Reshaping an antibody against a nuclear transport factor 2 family protein

The target is a nuclear transport factor 2 family protein from Flavobacteriaceae.

Target sequence: MIKKKLQVLCVVICCMSFTTSKAQNNESEKQVISTVQTYFKGYKAGSPEILKEVFHQNFHLSWSDPWRNNAFFQVNREGMFKFFNADWSKLKINSEILEAKVFNNSAYCLAKVTLEGLVVWTDHINLLKLSDGKWWIVSKTSEGKIIK

The binder is an antibody Fv, starting as: VH: EVQLQESGPSLVKPSQTLSLTCSVTGDSVTSGFWSWIRKFPGNKLEYMGYIFYGGTTYYHPSLKSRISITRDTSKNQYYLQLNSVTTEDTATYYCASLWDDVWGAGTTVTVSS VL: DIVLTQSPATLSVTPGDSVSLSCRASQSIVFFLHWYQQKSHESPRLLIKYADTLESGIPSRFSGSGSGTDFTLSINSVETEDFGMYFCQQELFFLATFGGGTKLEIK

A model of the two together, with the target as the first chain:
């Protein structure tokens, strides 16, 4: 009887832990997805002001350049902002989240960003929830495939 | 507000190295694409290469073995070195930031014996 | 490598004429094409960015059109100050190449 009650209590605690972890993951996942969607909005608008809301000041972007035989390029956040001097409203840009996974205060997101008639970017986005309680994009690694 | 000014020799002998300096004011040399472009006596323009944020460089394939672009952050300058010059390297050389649409005034370099 | 072919090489016109200059890319650059003017003893001057967007301070007689591989710079009623060299330049993700240029000269 006592052994059965201890086993039931252990199962209940484990289920409560999984349920609590799933609820926290769902809320954190929602927050991570919202952070990446703000990135998509800033990208589409060509707006460094929007991007500053979600890209950490120590952010780095790395990419493989398909026009230069996959040569490696890297910039920090301010260097990335210089890409947005163009009128991006002329591009048809489609963005989608393929996968988002949260691991306590860290997360990754796999995204597909299509610049119609030009390139498809696969974005590997890394996020941290920092001491301010906010999710920040801290790195992105991107591979481009030219559209023919 | 961003201003670029080329400096260096106006005459270089064949087989020598051409060295040019671009002085940048109004922005940091570490924060953009800093280019070298030249105009030949036939009014042809050639994009020679750039130094990019983080020190990454890109060079025109026809120049890849002879060109070097470097920078000095303490002087806020970037540099062109073109090795083993010939008379075909006679041109007006510009430093430029094409993203900011800023060009230096250009400096004419003649390669002659 | 992307090659830009400009035509004609030389265009002789009288002030007041309207003209069109052509730039053809060896592969699609969508609209990542710029037009520059260069007068004698001056640095190049940006006229049109991203195929059709007039740069601030450029007279409205200049306009750009096209996408993909075929691009046109138009000058409506050429003025004497417009004579000089015109270059197209592509800027597709750090690929910067210039066309061979078109000389606009007085007839």
């Amino acid at each position: 009887m006592i052994k059965k009650k201890l086993q039931v209590l252990c199962v209940v605690i484990c289920c409560m832990s999984f349920t609590t972890s799933k609820a926290q993951n769902n809320e954190s996942e929602k927050q991570v997805i919202s952070t990446v969607q703000t990135y998509f909005k800033g990208y589409k608008a060509g707006s460094p002001e929007i991007l500053k809301e979600v890209f950490h000041q120590n952010f780095h972007l790395s990419w493989s350049d398909p026009w230069r035989n996959n040569a490696f390029f890297q910039v920090n956040r301010e260097g990335m902002f210089k890409f947005f001097n163009a009128d991006w409203s002329k591009l048809k840009i489609n963005s989608e989240i393929l996968e988002a996974k949260v691991f306590n205060n860290s997360a990754y997101c796999l995204a597909k960003v299509t610049l119609e008639g030009l390139v498809v970017w696969t974005d590997h986005i890394n996020l941290l929830k920092l001491s301010d309680g906010k999710w920040w994009i801290v790195s992105k690694t991107s591979e481009g495939k030219i559209i023919k | 507000e961003v201003q670029l000014q080329e400096s260096g020799p106006s005459l270089v002998k064949p087989s020598q190295t051409l060295s040019l300096t671009c002085s940048v004011t109004g922005d940091s040399v570490t924060s953009g694409f800093w280019s070298w472009i030249r105009k030949f006596p036939g009014n042809k323009l050639e994009y020679m290469g750039y130094i990019f944020y983080g020190g990454t460089t890109y060079y025109h394939p026809s120049l890849k073995s002879r060109i070097s672009i470097t920078r000095d952050t303490s002087k806020n300058q970037y540099y062109l070195q073109l090795n083993s010059v010939t008379t075909e390297d006679t041109a007006t050389y510009y430093c430029a930031s094409l993203w900011d649409d800023v060009w230096g005034a250009g400096t004419t370099v003649t390669v002659s014996s | 490598d992307i090659v830009l072919t400009q035509s004609p090489a030389t265009l002789s016109v009288t002030p007041g004429d309207s003209v069109s200059l052509s730039c053809r890319a060896s592969q699609s650059i969508v609209f990542f094409l710029h037009w520059y003017q260069q007068k004698s003893h001056e640095s190049p001057r940006l006229l049109i960015k991203y195929a059709d967007t007039l740069e601030s301070g450029i007279p409205s007689r200049f306009s750009g059109s096209g996408s993909g591989t075929d691009f046109t710079l138009s000058i409506n009623s050429v003025e004497t100050e417009d004579f000089g060299m015109y270059f197209c330049q592509q800027e597709l993700f750090f690929l910067a190449t210039f066309g061979g240029g078109t000389k606009l000269e007085i007839k």

The site spans strands bearing Trp63, Phe73 and Val75, helices bearing Lys82, Phe83 and Lys90, and loops bearing Trp67 and Arg68. Numbering runs sequentially along each chain. Binder positions carry their chain's name, and all other residues are the target's. Every structure and binding outcome here is a computer prediction, not a measurement.

1. Tighter or looser binding after heavy-chain Trp99 to Glu, light-chain Phe31 to Gln and light-chain Leu92 to Met? The tryptophan rests on Lys82 and Phe83, the phenylalanine on Lys90 and Leu91, and the leucine on Trp67 and Leu118. Far looser, by prediction. The variant has no reliable modelled pose, so its contacts are unknown. Trading two rings for polar groups probably costs hydrophobic packing.

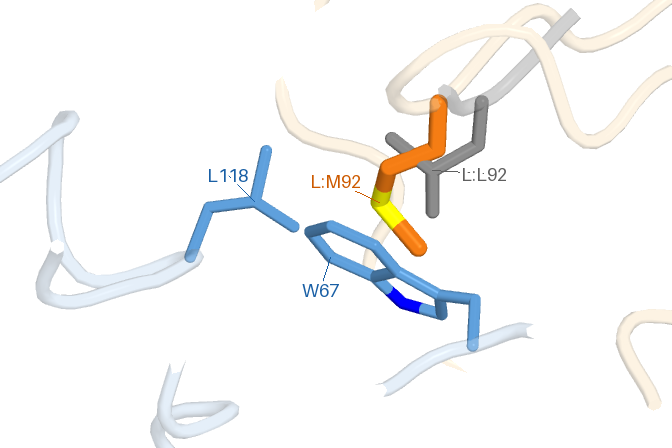
Light-chain Leu92 to Met near Trp67 and Leu118, with the old side chain gray, the new one orange and the target's residues blue. Only one of the repeated predictions is pictured each time, with dashes for its possible hydrogen bonds; some don't hold up in repeat predictions, and the text doesn't count them.

2. What's the verdict on heavy-chain Tyr58 to Lys, light-chain Phe31 to His and light-chain Tyr50 to Val? The first lies against Arg68, the second against Lys90 and Leu91, and the third against Ala86, with a backbone hydrogen bond to Lys90. Unfavorable: much weaker predicted binding. Again no trustworthy pose emerges. Lysine may repel Arg68, and the other replacements offer less nonpolar surface.

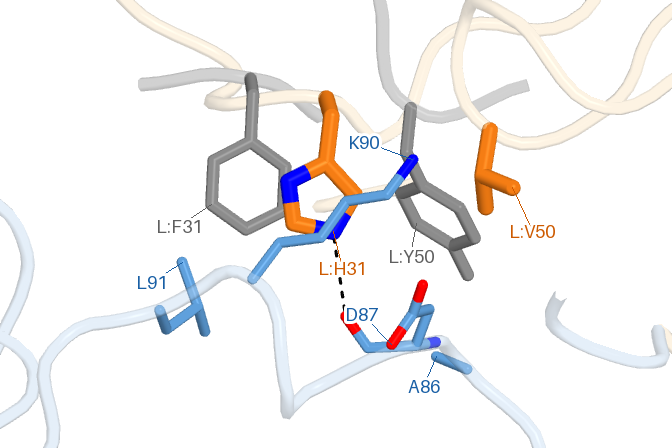
Light-chain Phe31 to His and Tyr50 to Val, with Ala86, Lys90 and Leu91.

3. Does combining heavy-chain Ser31 to Trp, heavy-chain Tyr50 to Val and light-chain Val30 to Phe raise, lower or preserve binding? The serine makes a backbone hydrogen bond to Lys82, the tyrosine grazes Arg68 and Phe73, and the valine meets Leu118. It roughly preserves predicted binding. The tryptophan lies on Asn76 and the phenylalanine covers Leu91 and Leu118, but the new valine makes no lasting contact and heavy-chain Tyr53 loses its hydrogen bond to Asn76. Gains and losses may cancel, and the starting design remains the running best.

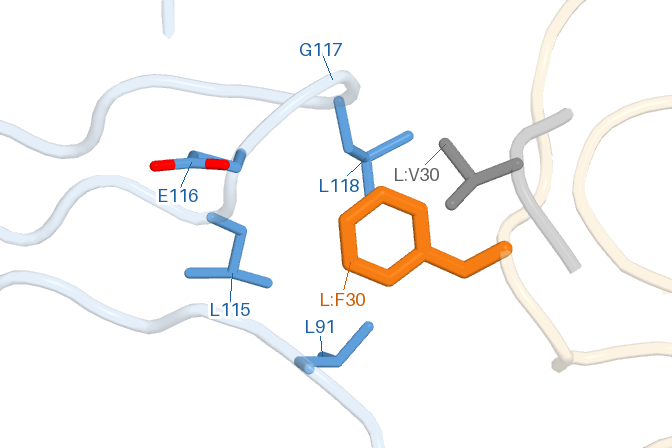
Light-chain Val30 to Phe beside Leu91 and Leu118.

4. Tighter, looser or the same with light-chain Ile29 to Arg, Glu91 to Phe and Leu95 to Trp? Only the leucine has steady contacts, with Trp67 and Arg68. Tighter, the model says, and this becomes the running best. Yet the arginine only brushes Gly117 and Leu118, the tryptophan only brushes Arg68, and the phenylalanine has no steady partner. The contacts do not explain the gain; perhaps the loops are better supported from within.

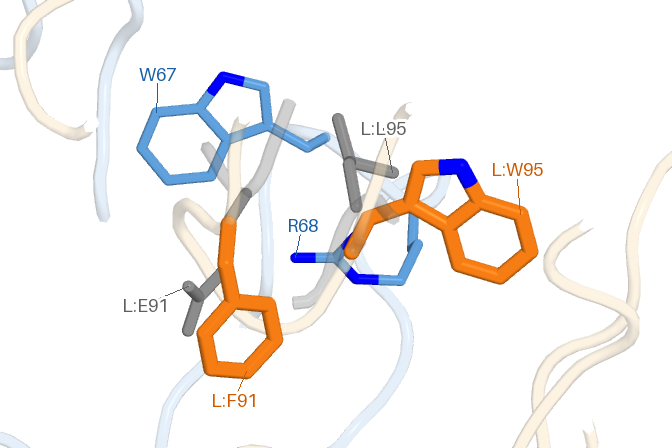
Light-chain Leu95 to Trp and Glu91 to Phe, with Trp67 and Arg68.

5. Would heavy-chain Phe52 to Tyr, light-chain Tyr50 to Asn and light-chain Phe93 to Tyr make the complex more or less stable? The first sits on Trp63, Phe73 and Val75, the second on Ala86 and Asp87, and the third on Trp67 and Leu118, with a backbone hydrogen bond to Arg68. Much less stable, as modelled. The asparagine hydrogen-bonds to Asp87 and Lys90, and light-chain Tyr93 to Trp121, but heavy-chain Tyr52 keeps only Val75. The added polar bonds apparently cannot repay the lost packing.

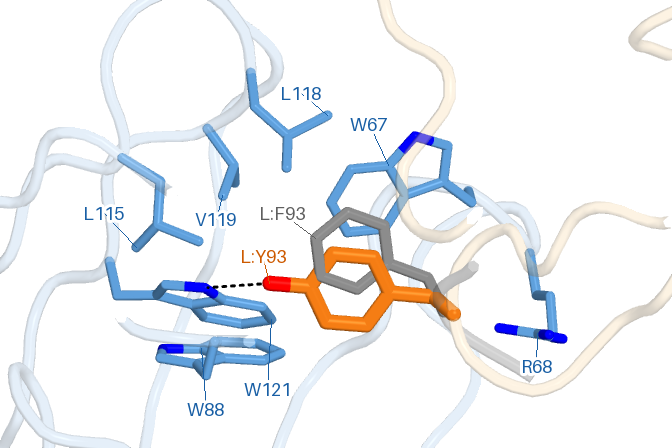
Light-chain Phe93 to Tyr among Trp67, Arg68, Leu118 and Trp121.

6. Tighter or looser after heavy-chain Phe52 to Ser, heavy-chain Tyr58 to Phe and light-chain Phe93 to Tyr? These start on the Trp63, Phe73 and Val75 patch, on Arg68, and on Trp67, Arg68 and Leu118, respectively. Looser, by prediction. The new phenylalanine keeps Arg68, and the new tyrosine reaches Phe83, Val119 and Trp121. Serine makes no steady contact, so removing the ring from that hydrophobic patch is the likeliest cost.

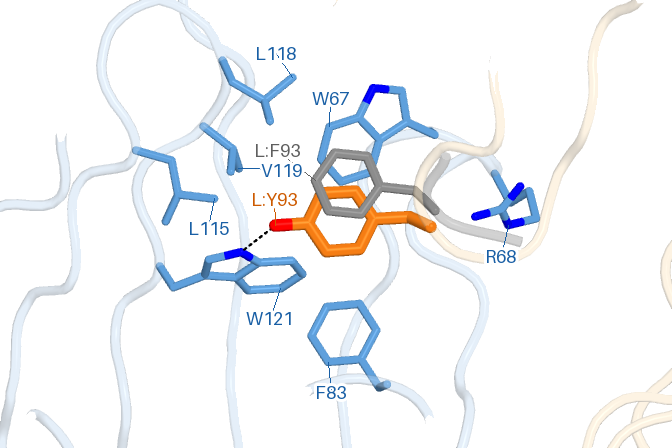
Light-chain Phe93 to Tyr with Trp67, Phe83, Val119 and Trp121.

7. What's the verdict on heavy-chain Phe52 to Tyr, Tyr53 to Ser and Tyr58 to Trp? The phenylalanine covers Trp63, Phe73 and Val75. The first tyrosine spans Gln74 to Asn76 and Gly79, hydrogen-bonding to Asn76 and the Gly79 backbone, while the second meets Arg68. Unfavorable: far weaker computed binding. The pose shifts, the new tyrosine leaves Trp63 and Phe73 for Gly79, serine keeps only the Asn76 bond, and tryptophan moves to Phe73. The original rings probably help seat this loop.

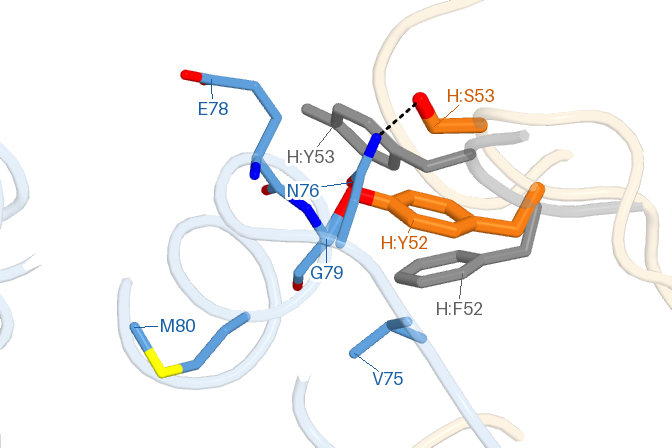
Heavy-chain Phe52 to Tyr and Tyr53 to Ser near Val75, Asn76 and Gly79, with the old binder laid onto the new pose.

8. Do heavy-chain Tyr50 to Lys, light-chain Phe32 to Arg and light-chain Leu92 to Arg raise, lower or preserve binding? The tyrosine touches Phe73 and hydrogen-bonds to Arg68, the phenylalanine meets Trp88, and the leucine skims Leu118. They sharply lower predicted binding. In a shifted pose, light-chain Arg92 lies on Trp67 and Leu118, but the other arginine only grazes the target and the lysine finds no steady partner. Added positive charge probably suits a site bearing Arg68 and Lys82 poorly.

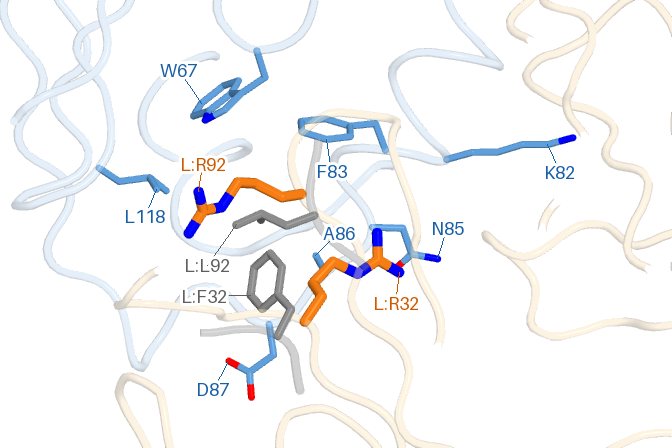
Light-chain Phe32 to Arg and Leu92 to Arg, with Trp67, Lys82, Phe83 and Leu118.

9. Tighter, looser or the same with heavy-chain Phe52 to Leu, Tyr53 to Trp and Tyr58 to Met? These again hold the Trp63 patch, the stretch around Asn76, and Arg68. Looser, the model says. Methionine touches Arg68 and Phe73, and tryptophan reaches His60 but drops the hydrogen bonds to Asn76 and Gly79. Leucine misses Trp63, suggesting that shape matters here as well as hydrophobicity.

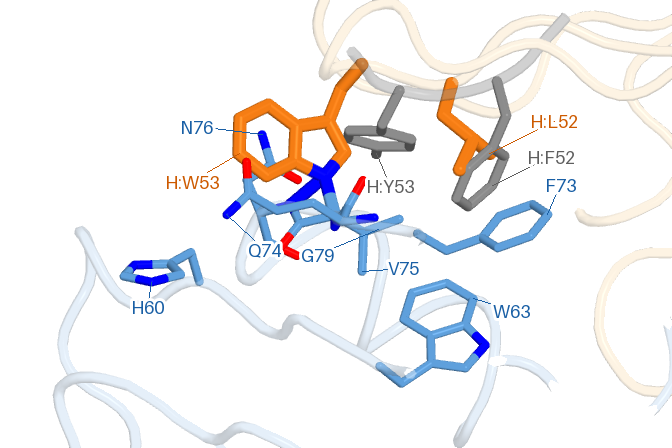
Heavy-chain Tyr53 to Trp and Phe52 to Leu, with His60, Trp63, Val75 and Asn76.

10. Would heavy-chain Tyr58 to Phe alone, at the Arg68 contact, make the complex more or less stable? About equally stable, as modelled, so the running best stands. The ring still lies against Arg68, and the hydroxyl seems dispensable. This points to the other two changes as the cost in variant 6.

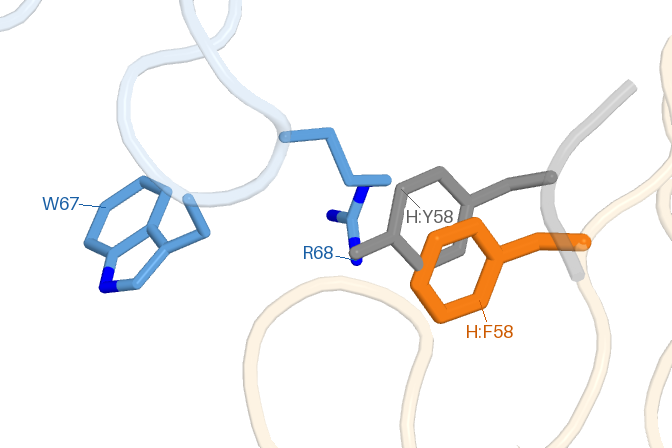
Heavy-chain Tyr58 to Phe beside Trp67 and Arg68.

11. Tighter or looser after heavy-chain Asp100 to Asn, light-chain Arg29 to His and light-chain Phe94 to Trp? The aspartate forms a salt bridge with Lys82, the arginine brushes Gly117 and Leu118, and the phenylalanine sits on Trp63 and Phe83. Looser, by prediction. Tryptophan keeps both partners and adds Arg68, while asparagine and histidine make no steady contact. Losing the salt bridge is a plausible cause.

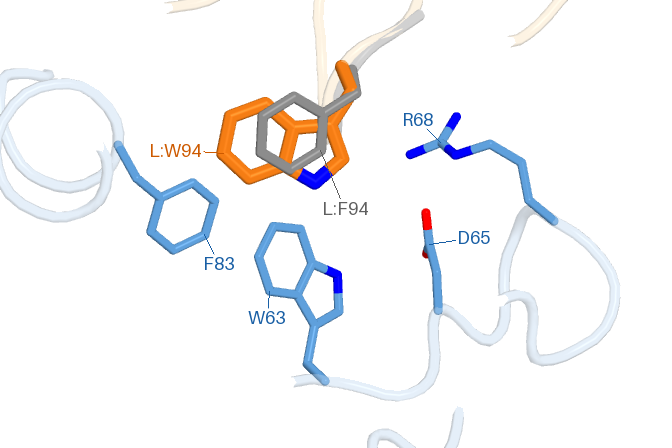
Light-chain Phe94 to Trp among Trp63, Arg68 and Phe83.

12. What's the verdict on light-chain Val30 to Tyr, Phe93 to Val and Phe94 to Leu? The valine has no steady partner now. The first phenylalanine touches Trp67, Arg68 and Leu118, and the second Trp63 and Phe83. Favorable: stronger predicted binding, and a new running best. Tyrosine covers Leu91 and Leu118 and hydrogen-bonds to the Gly117 backbone. The new valine keeps Trp67 and the backbone bond to Arg68, while leucine meets Arg68, Phe73 and Phe83. The added grip and trimmer side chains may both help.

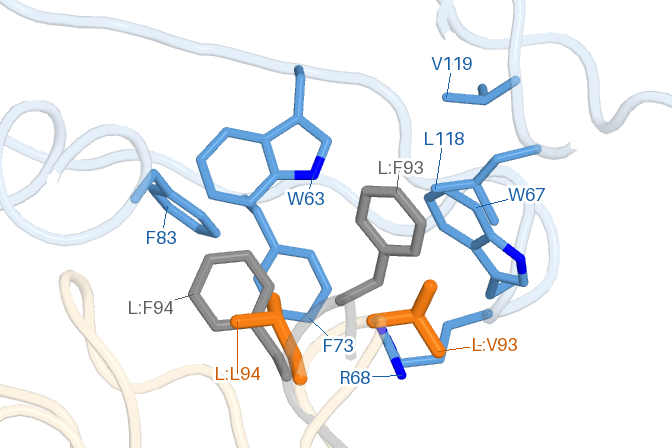
Light-chain Phe94 to Leu and Phe93 to Val, with Trp67, Arg68, Phe73 and Phe83.

13. Does heavy-chain Ser31 to Asp, where the serine only grazes Asn76, raise, lower or preserve binding? It raises predicted binding and is carried forward. Aspartate also just grazes Asn76, though light-chain Leu94 gains Trp63 and heavy-chain Tyr58 leaves Phe73. Its own contacts offer no explanation; longer-range attraction to Lys82 is one possibility.

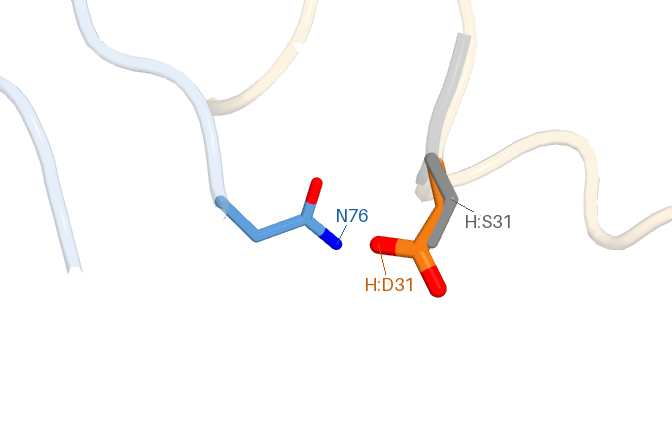
Heavy-chain Ser31 to Asp beside Asn76.

14. Tighter, looser or the same with heavy-chain Tyr58 to Leu, light-chain Tyr50 to Ser and light-chain Leu92 to Tyr? They rest on Arg68, Ala86 and Leu118, respectively. Far looser, the model says. The new leucine keeps Arg68, but serine only skims Asp87 and the new tyrosine turns to Trp67. Light-chain Tyr30 also loses Leu91. Thinner packing around Ala86 and Leu118 may be responsible.

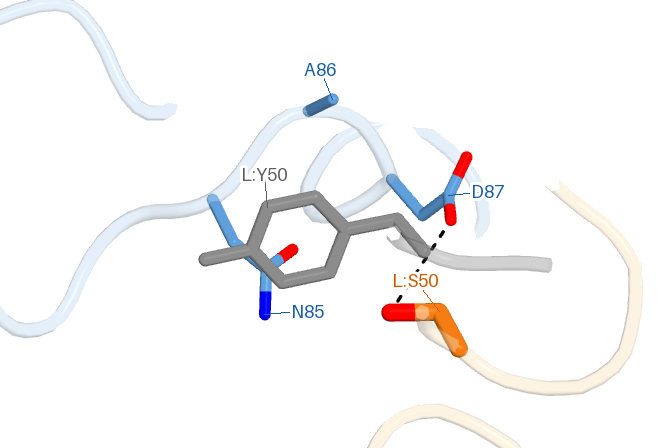
Light-chain Tyr50 to Ser near Asn85, Ala86 and Asp87.

15. Would heavy-chain Trp99 to Gly, light-chain Phe31 to Pro and light-chain Tyr50 to Ser make the complex more or less stable? The tryptophan covers Gly79, Lys82 and Phe83, the phenylalanine Ala86, Lys90 and Leu91, and the tyrosine Ala86. Much less stable, as modelled. The pose shifts, and glycine scarcely reaches Lys82. Proline keeps Lys90 and Leu91 and serine meets Asp87 and Lys90, but neither holds Ala86. Small residues probably cannot replace these broad rings.

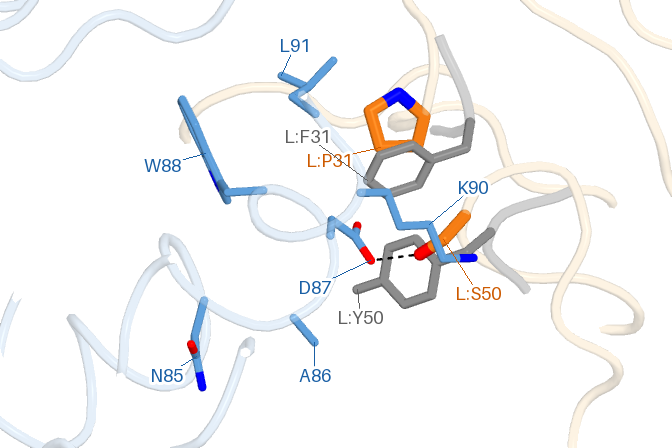
Light-chain Phe31 to Pro and Tyr50 to Ser, with Ala86, Asp87, Lys90 and Leu91.

The overall best is variant 13, which includes the changes from variants 4 and 12. Its modelled interface is confident, and its predicted binding is far better than the starting design's.

Final sequence: VH: EVQLQESGPSLVKPSQTLSLTCSVTGDSVTDGFWSWIRKFPGNKLEYMGYIFYGGTTYYHPSLKSRISITRDTSKNQYYLQLNSVTTEDTATYYCASLWDDVWGAGTTVTVSS VL: DIVLTQSPATLSVTPGDSVSLSCRASQSRYFFLHWYQQKSHESPRLLIKYADTLESGIPSRFSGSGSGTDFTLSINSVETEDFGMYFCQQFLVLWATFGGGTKLEIK

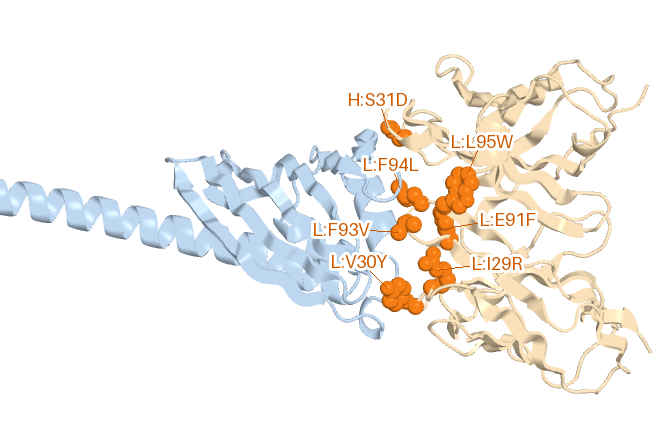
The final complex, with the target pale blue, the binder pale orange and the changed side chains as orange spheres.

What does this target want? The predictions favor an aromatic framework: heavy-chain Phe52 on Trp63, Phe73 and Val75, heavy-chain Tyr53 on Val75 and Gly79, heavy-chain Trp99 on Lys82 and Phe83, and light-chain Phe31, Phe32 and Tyr50 along Ala86 to Leu91. Either tyrosine or phenylalanine serves at heavy-chain 58, against Arg68.

They also favor light-chain Tyr30 on Leu91, Gly117 and Leu118, together with aliphatic residues at light-chain 92 to 94 facing Leu118, Trp67 and Phe83. Acids suit the lysines, with heavy-chain Asp100 pairing with Lys82 and light-chain Asp52 with Lys90. Heavy-chain Asp31 helps less directly, as does the set of light-chain Arg29, Phe91 and Trp95.

Most changes come in groups, so individual roles remain inferences. With that caution, the predictions argue against shrinking the central rings, trading their packing for polar contacts, or placing positive charge near Arg68 and Lys82.